# Mutating a minibinder against a clostridial C_GCAxxG_C_C family protein

The surface this binder covers lies near the N-terminus of its target, a C_GCAxxG_C_C family protein from Clostridia. Leucines, a phenylalanine and a cysteine form a hydrophobic patch. Around it sit the first residues of the chain, a glutamate and an arginine on one helix, and a loop with backbone groups available for hydrogen bonding.

Target sequence: MNRKELAARLHKQGFNCAQAVACSYCNVMGTDPRQVFRMAEPFGLGMGSMGTCGAVSAMAMVIGMKISDGDMDHPKTKRECYQMMKEATEAFLNKNRSIVCRQLKGVDTGEPLRSCDGCIQDAVEILDRLLLGIEA

The binder has 67 residues and meets this surface with its first two helices and the loop between them.

Starting sequence: QYKFSEPYLNLIKILIIAADDDDEFVEDAIEYLRVNAEAEGMSEKKFKAAVKIFKSGVKKKRKKKKQ

Predicted starting complex, target first:
């Protein structure tokens, strides 16, 4: 199954951009989709204020699922998470020139940089490549 | 009757939602359920029960949408 297709279908069925991206990784990351759905929900519409794109915020969630070792007694995976998130953000910026919902939608300019569905597809392509070694 | 892991039950739920009214996707989703069932060491009988739950869920969701 194509994970981009799964994310696109979830978005079509009413998941927001963050939910669609994050929930499409739960099976491979071993996380509970219901909990991820709830946690990701307020990240839609750029955290409600057209700030950081929900697809980009979801990349951070998925990176945590993969890279963090979950060791609450000895926290030691922060730097690896930060570095991976930096790489994901740069890849998204290089393609779309923004990570901000308001700018991507073109609210002020009338000229969208990337559709919501496009942002979802780009996030999944970046995560598949960086975390799973899957090329588009 | 069968006791499925919570991640597997939630996988079935995600795929029911994603399938909508697309029968081609239903077949792709069944293959996805098979791969994940094999990863858990699930018996063929238990897997067939999971597919039945999935297909029943797709039908139920399609009916609800038309109301």

Every structure and effect described here comes from computational prediction, with nothing measured. Each candidate adds mutations to the template, meaning the best design so far, and is compared with it. Mutations always belong to the binder, and target residues are labelled as such.

1. I14L and A18Q alter helix 1, where I14 rests on target L10, F15 and P33, and the backbone of A18 hydrogen-bonds to target R9. Predicted target engagement is greatly reduced relative to the template. No reliable pose emerges. Glutamine may be too large for the alanine's place, though the two mutations cannot be separated here.

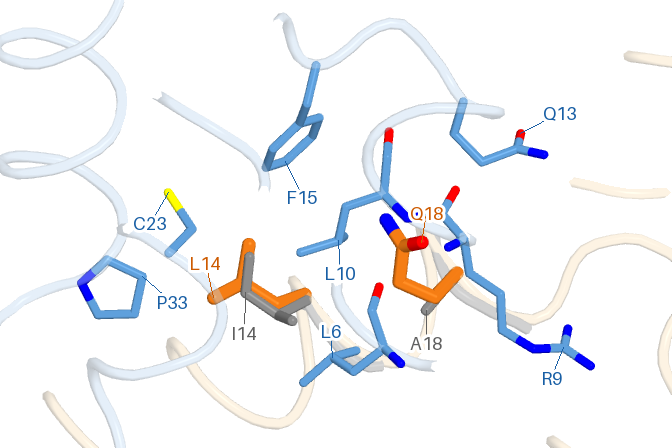
A18Q and I14L overlaid on the template's pose, with old side chains gray, new ones orange, and target residues including R9, L10 and F15 blue. These views use one predicted model apiece and draw its polar contacts as dashes; some don't hold up in repeat predictions, and the text doesn't count them.

2. E6V removes a helix 1 charge near target D32. In helix 2, F25T replaces a ring lying against target M1 and R9, and A29R enlarges a residue grazing target M1. The prediction is strongly unfavorable. The binder cannot be placed with confidence, perhaps because of lost packing or the arginine's bulk.

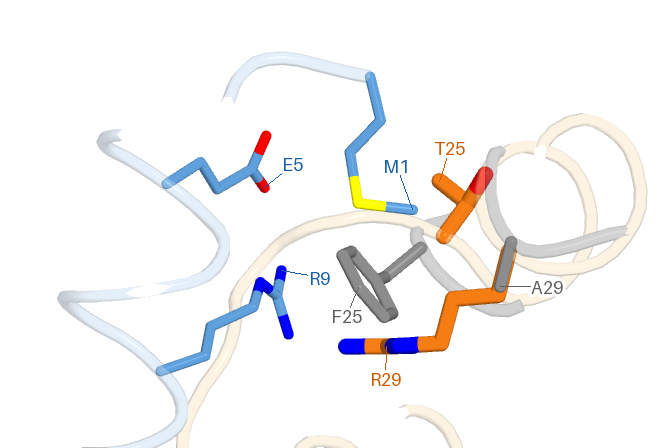
F25T and A29R overlaid on the template's pose, beside target M1, E5 and R9.

3. L15H changes a leucine skimming target M1 and L6, and D20N a loop residue hydrogen-bonded to target Q13. K61V and K65R sit in helix 3, with little or no contact. From what the model says, the set likely diminishes binding greatly. The pose is uncertain; a polar histidine might disturb packing around helix 1.

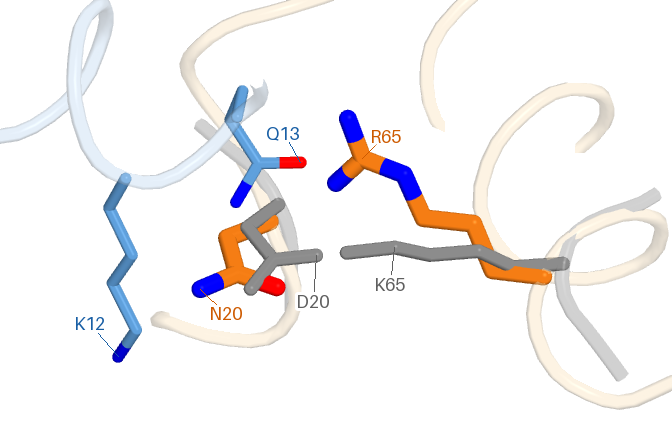
D20N and K65R overlaid on the template's pose, with target K12 and Q13.

4. A18L and A19R enlarge neighboring alanines, the first bonded through its backbone to target R9, the second just brushing it. Modelled engagement falls far below the template's, leaving no dependable pose. Both polar and hydrophobic replacements of A18 have now accompanied losses, which suggests limited room.

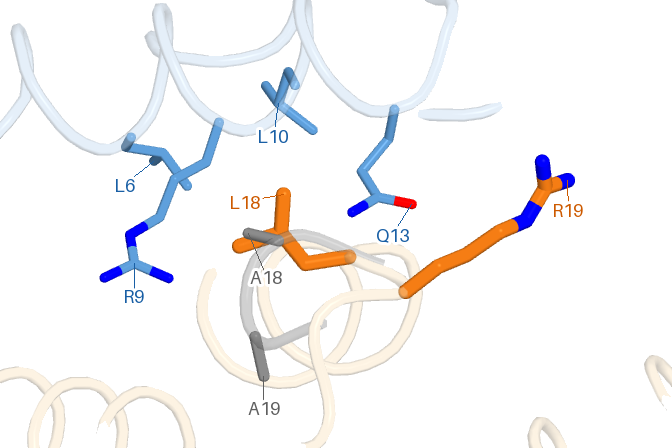
A18L and A19R with target L6, R9, L10 and Q13.

5. I14L revisits the contact with target L10, F15 and P33, D20G removes the side chain bonded to target Q13, and V35E changes a helix 2 residue with no steady contact. The prediction is favorable, and this becomes the template. L14 keeps those partners and adds target C23, while G20 and E35 hardly reach the target. Leucine may fit the patch better, and candidate 1's loss now points toward A18Q.

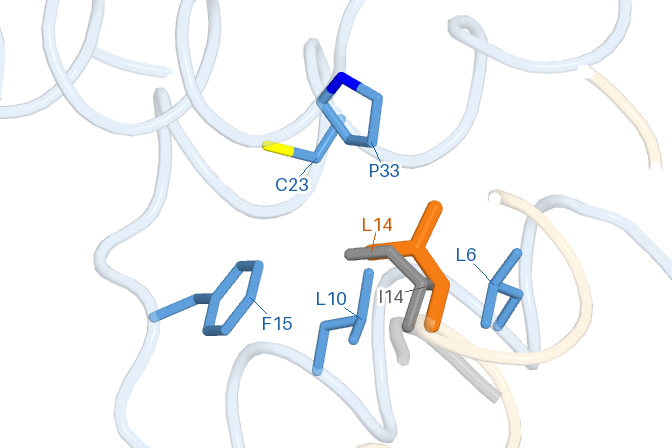
I14L among target L10, F15, C23 and P33.

6. L11Q, I17V and A18K run along helix 1. L11 touches target N27, I17 covers target L10 and F15, and A18 lightly meets the helix carrying target R9. According to the model, binding likely weakens sharply. There is no trustworthy pose, but crowding at position 18 and lost hydrophobic surface are both plausible causes.

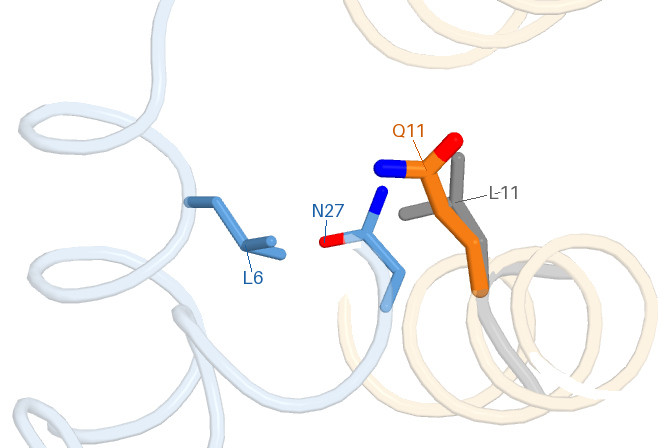
L11Q overlaid on the template's pose, near target L6 and N27.

7. E6Q neutralizes a residue now without steady contact, and F25N replaces the ring against target M1 and R9. Predicted engagement improves, and both mutations carry forward. N25 hydrogen-bonds to target R9, which loses its salt bridge to binder D22, while Q6 stays clear of the target. The new bond may help, as may shedding a negative charge.

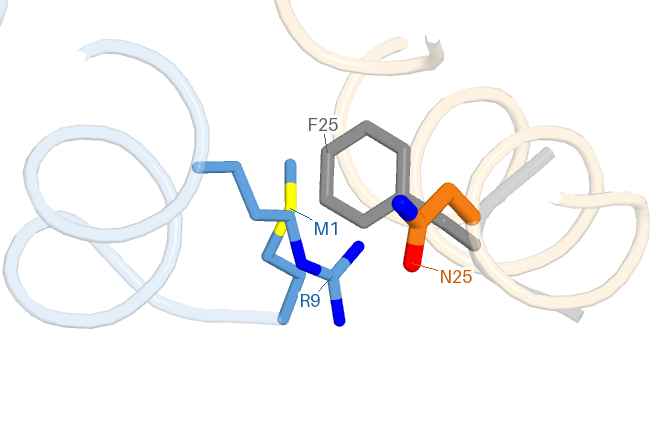
F25N beside target M1 and R9.

8. K13P changes a helix 1 residue with no stable partner, I17T one resting on target L10 and F15, and E35Y one grazing target M1. The computed result is strongly unfavorable. T17 retains its partners and adds target Q13, while P13 and Y35 make no steady contact. Those contacts explain little, but proline may disrupt the helix, and threonine offers less hydrophobic surface.

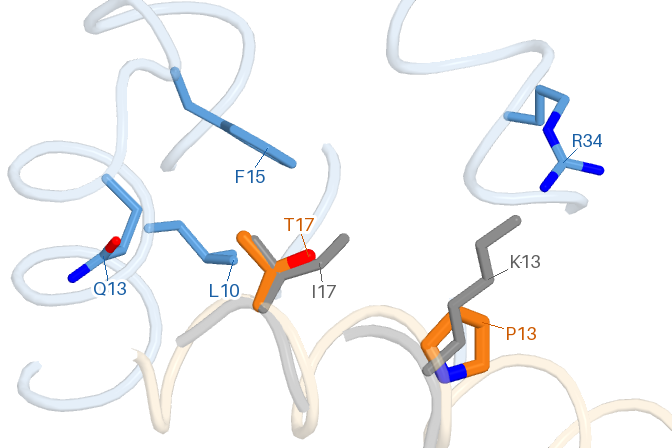
I17T and K13P with target L10, Q13, F15 and R34.

9. P7N replaces a proline against target N27, and N25F trades the hydrogen bond to target R9 for the original ring. K13F and A39E change residues without steady contacts. From what the model says, these likely enhance binding, and all four enter the template. N7 bonds to the backbone of target G30, and binder N10 to that of target C26. F13 meets target P33, F25 covers target M1 and R9, and E39 stays free. A closer fit along the target loop may explain the gain.

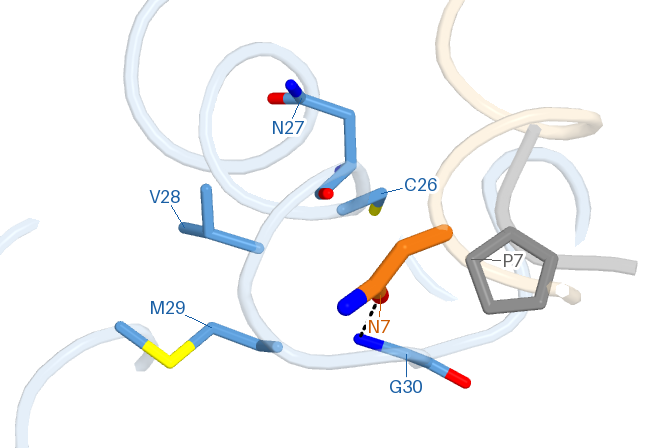
P7N along the target stretch from C26 to G30.

10. N10E replaces the asparagine bonded to the backbone of target C26 and T31, and L14H the leucine against target L10 and C23. Expected engagement is greatly reduced, with no convincing pose. Either could be responsible: glutamate's side chain cannot donate hydrogen bonds as asparagine's does, and histidine is rather polar for this patch.

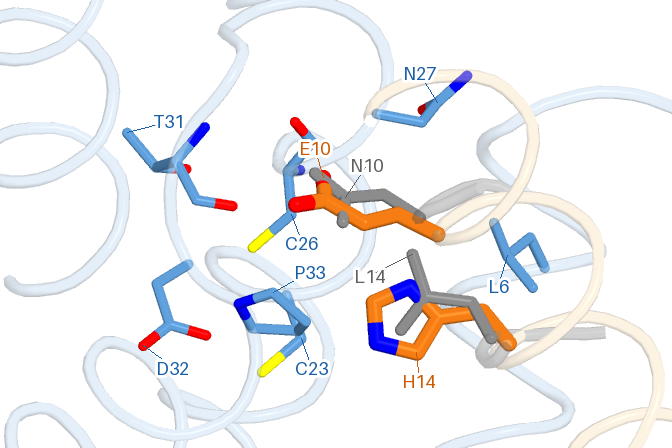
N10E and L14H with target C23, C26, T31 and D32.

11. L14M changes the same contact with target L10 and C23, while L15E puts a charge where leucine brushes target M1 and L6. The pair is predicted to be highly unfavorable. The binder finds no clear placement. Methionine is hydrophobic but more flexible than leucine, and glutamate may be costly in nonpolar surroundings.

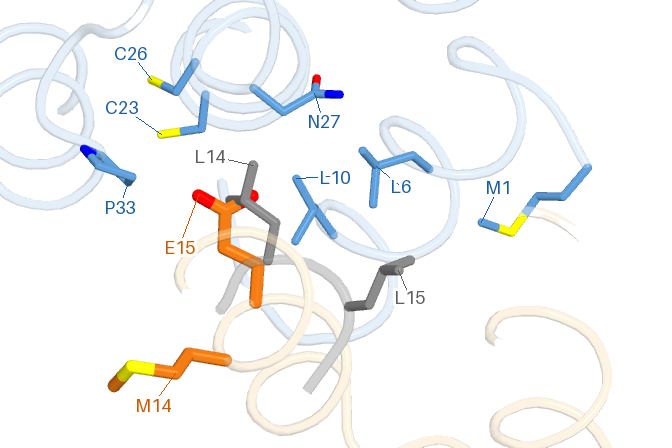
L14M and L15E overlaid on the template's pose, near target M1, L6, L10 and C23.

12. N7H and L11F alter two residues touching target N27, with N7 also bonded to target G30. D28Q and E35Q neutralize acids skimming target M1. The model suggests much weaker binding. H7 lies against target T31 and D32, F11 stays on target N27, and binder N10 loses its bond to target C26. The larger rings may displace helix 1 along the loop.

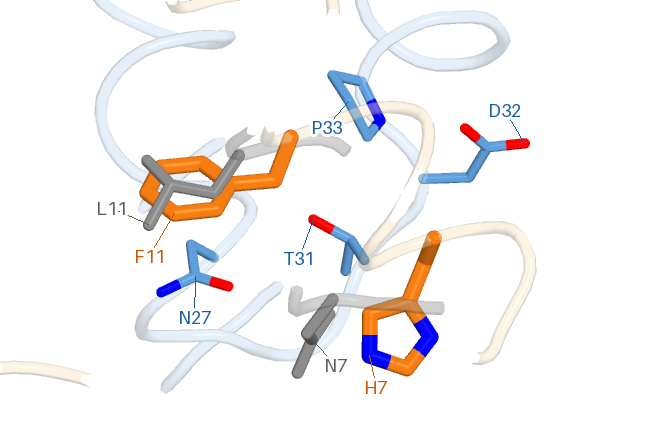
N7H and L11F near target N27, T31 and D32, with the template overlaid on the new pose.

13. L14H and F25A replace residues resting on target L10 and C23, and on target M1 and R9, respectively. L15P and D28N change marginal contacts near target M1. Computed engagement drops far below the template's, and the pose is unresolved. Lost hydrophobic packing and a proline within helix 1 are both reasonable suspects.

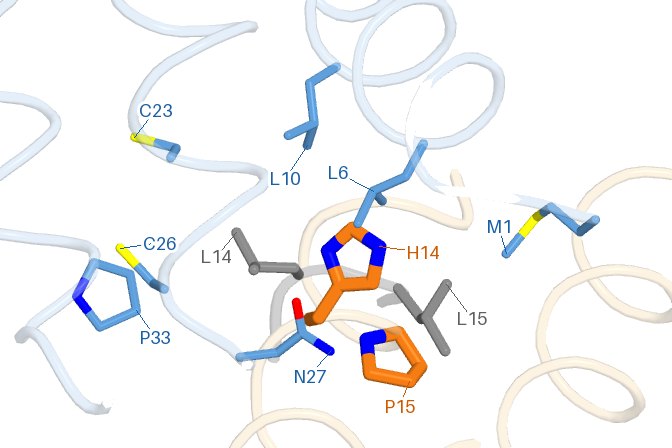
L14H and L15P overlaid on the template's pose, near target L6, L10 and C23.

14. D28E and Y32W lie in helix 2, where D28 grazes target M1 and Y32 leans on target M1 and N2. The prediction is favorable, and both join the template. W32 keeps those contacts and extends to target E5 and L6, while binder E35 bonds to the backbone of target M1. The broader ring plausibly outweighs any repulsion between E28 and nearby target E5.

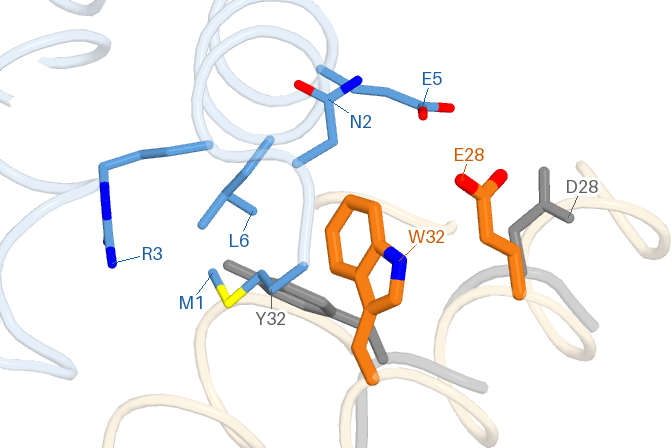
Y32W and D28E with target M1, N2, E5 and L6.

15. Q6N and N7Q change residues that brush and bond to target G30, respectively. L11F enlarges a contact with target M1 and N27, and D22K reverses a charge that again pairs with target R9. From what the model says, binding likely diminishes greatly. The pose shifts, Q7 moves to target D32, and binder N10 loses its bond to target C26. K22 sits by target R9 and K12, so repulsion may compound the lost bonds.

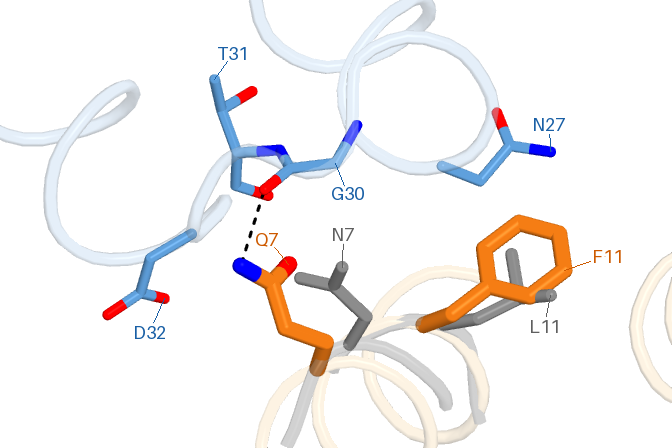
N7Q and L11F near target N27, G30 and D32, with the template overlaid on the new pose.

16. L15I reshapes a residue just reaching target L6, and E28R reverses the charge near target E5. Predicted engagement is greatly reduced. Without a reliable pose, contacts cannot explain why an apparently complementary charge fails to help. Every replacement of L15 has accompanied a large loss, so it may support the binder's own fold.

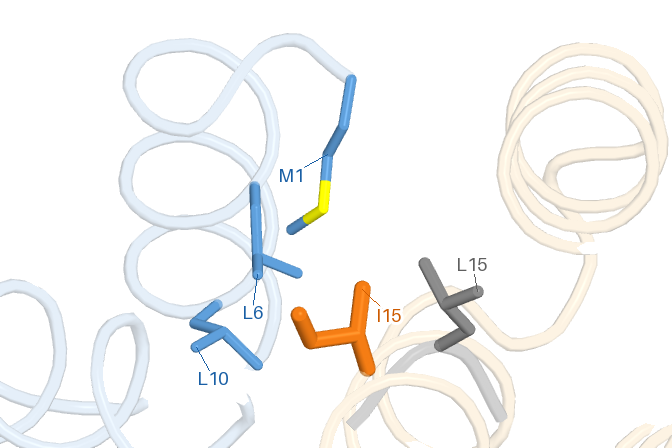
L15I overlaid on the template's pose, beside target M1, L6 and L10.

17. N7S shortens the residue bonded to target G30, and I17W enlarges the one against target L10, Q13 and F15. The modelled effect is strongly unfavorable. S7 bonds to the backbone of target N27 instead, and W17 makes only glancing contacts. Serine may be too short for the original bond, and tryptophan too bulky to settle in.

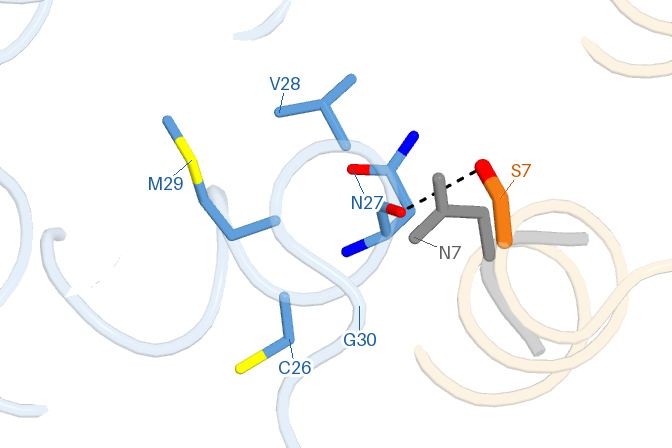
N7S beside target N27, V28 and G30.

18. Q6I changes a residue grazing target G30, and F13S removes the ring on target P33 and R34. F25Y adds a hydroxyl by target E5 and R9, and E35M replaces the acid bonded to target M1. By the model's account, binding likely weakens. I6 rests on target G30 and Y25 adds target M1, but S13 and M35 lose steady contact, which probably costs more.

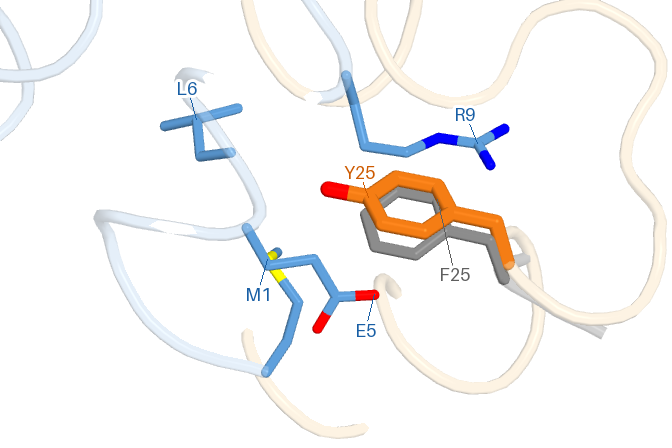
F25Y with target M1, E5, L6 and R9.

19. N7Q lengthens the amide bonded to target G30, and F13L replaces the ring against target P33 and R34. Predicted engagement is reduced relative to the template. Q7 still touches the loop but lacks the hydrogen bond, and L13 keeps only target P33. Even with similar chemistry, length and shape appear to matter.

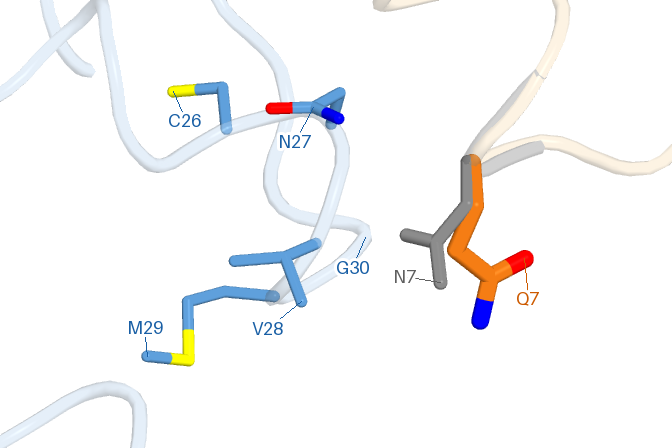
N7Q beside target N27, V28 and G30.

The best design is candidate 14, which has a confidently modelled interface and is predicted to engage the target far better than the start. It carries E6Q, P7N, K13F, I14L, D20G, D28E, Y32W, V35E and A39E, with position 25 back at phenylalanine.

Final sequence: QYKFSQNYLNLIFLLIIAAGDDDEFVEEAIEWLRENAEEEGMSEKKFKAAVKIFKSGVKKKRKKKKQ

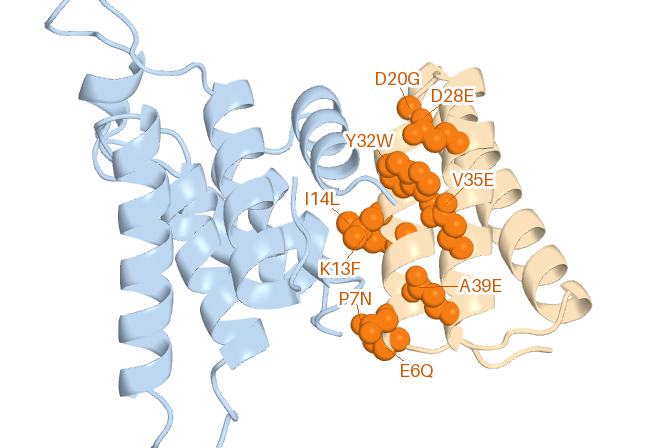
The final complex, with the target pale blue, the binder pale orange, and side chains that differ from the start as orange spheres.

What does this target want from a binder? Mutations always came in groups, so preferences at single positions are inferences. On helix 1, the predictions favor asparagines at 7 and 10 to hydrogen-bond with the backbone of target C26, G30 and T31. They also favor medium-sized aliphatic side chains: L11 against target M1 and N27, L14 against target C23, and I17 over target L10 and F15. Phenylalanine at 13 covers target P33 and R34.

On helix 2, the predictions favor tryptophan at 32 across the target's N-terminus and glutamate at 35 to bond with its backbone. Target R9 takes a salt bridge from binder D22 in the loop, plus a contact from position 25, where both phenylalanine and asparagine appeared in improved designs.

The predictions argue against enlarging A18, replacing L15, putting histidine at 14, placing aromatic rings at 11 or 17, or introducing proline into the middle of helix 1. They also disfavor a positive charge at 22, and either a longer or a shorter side chain in place of the asparagine at 7.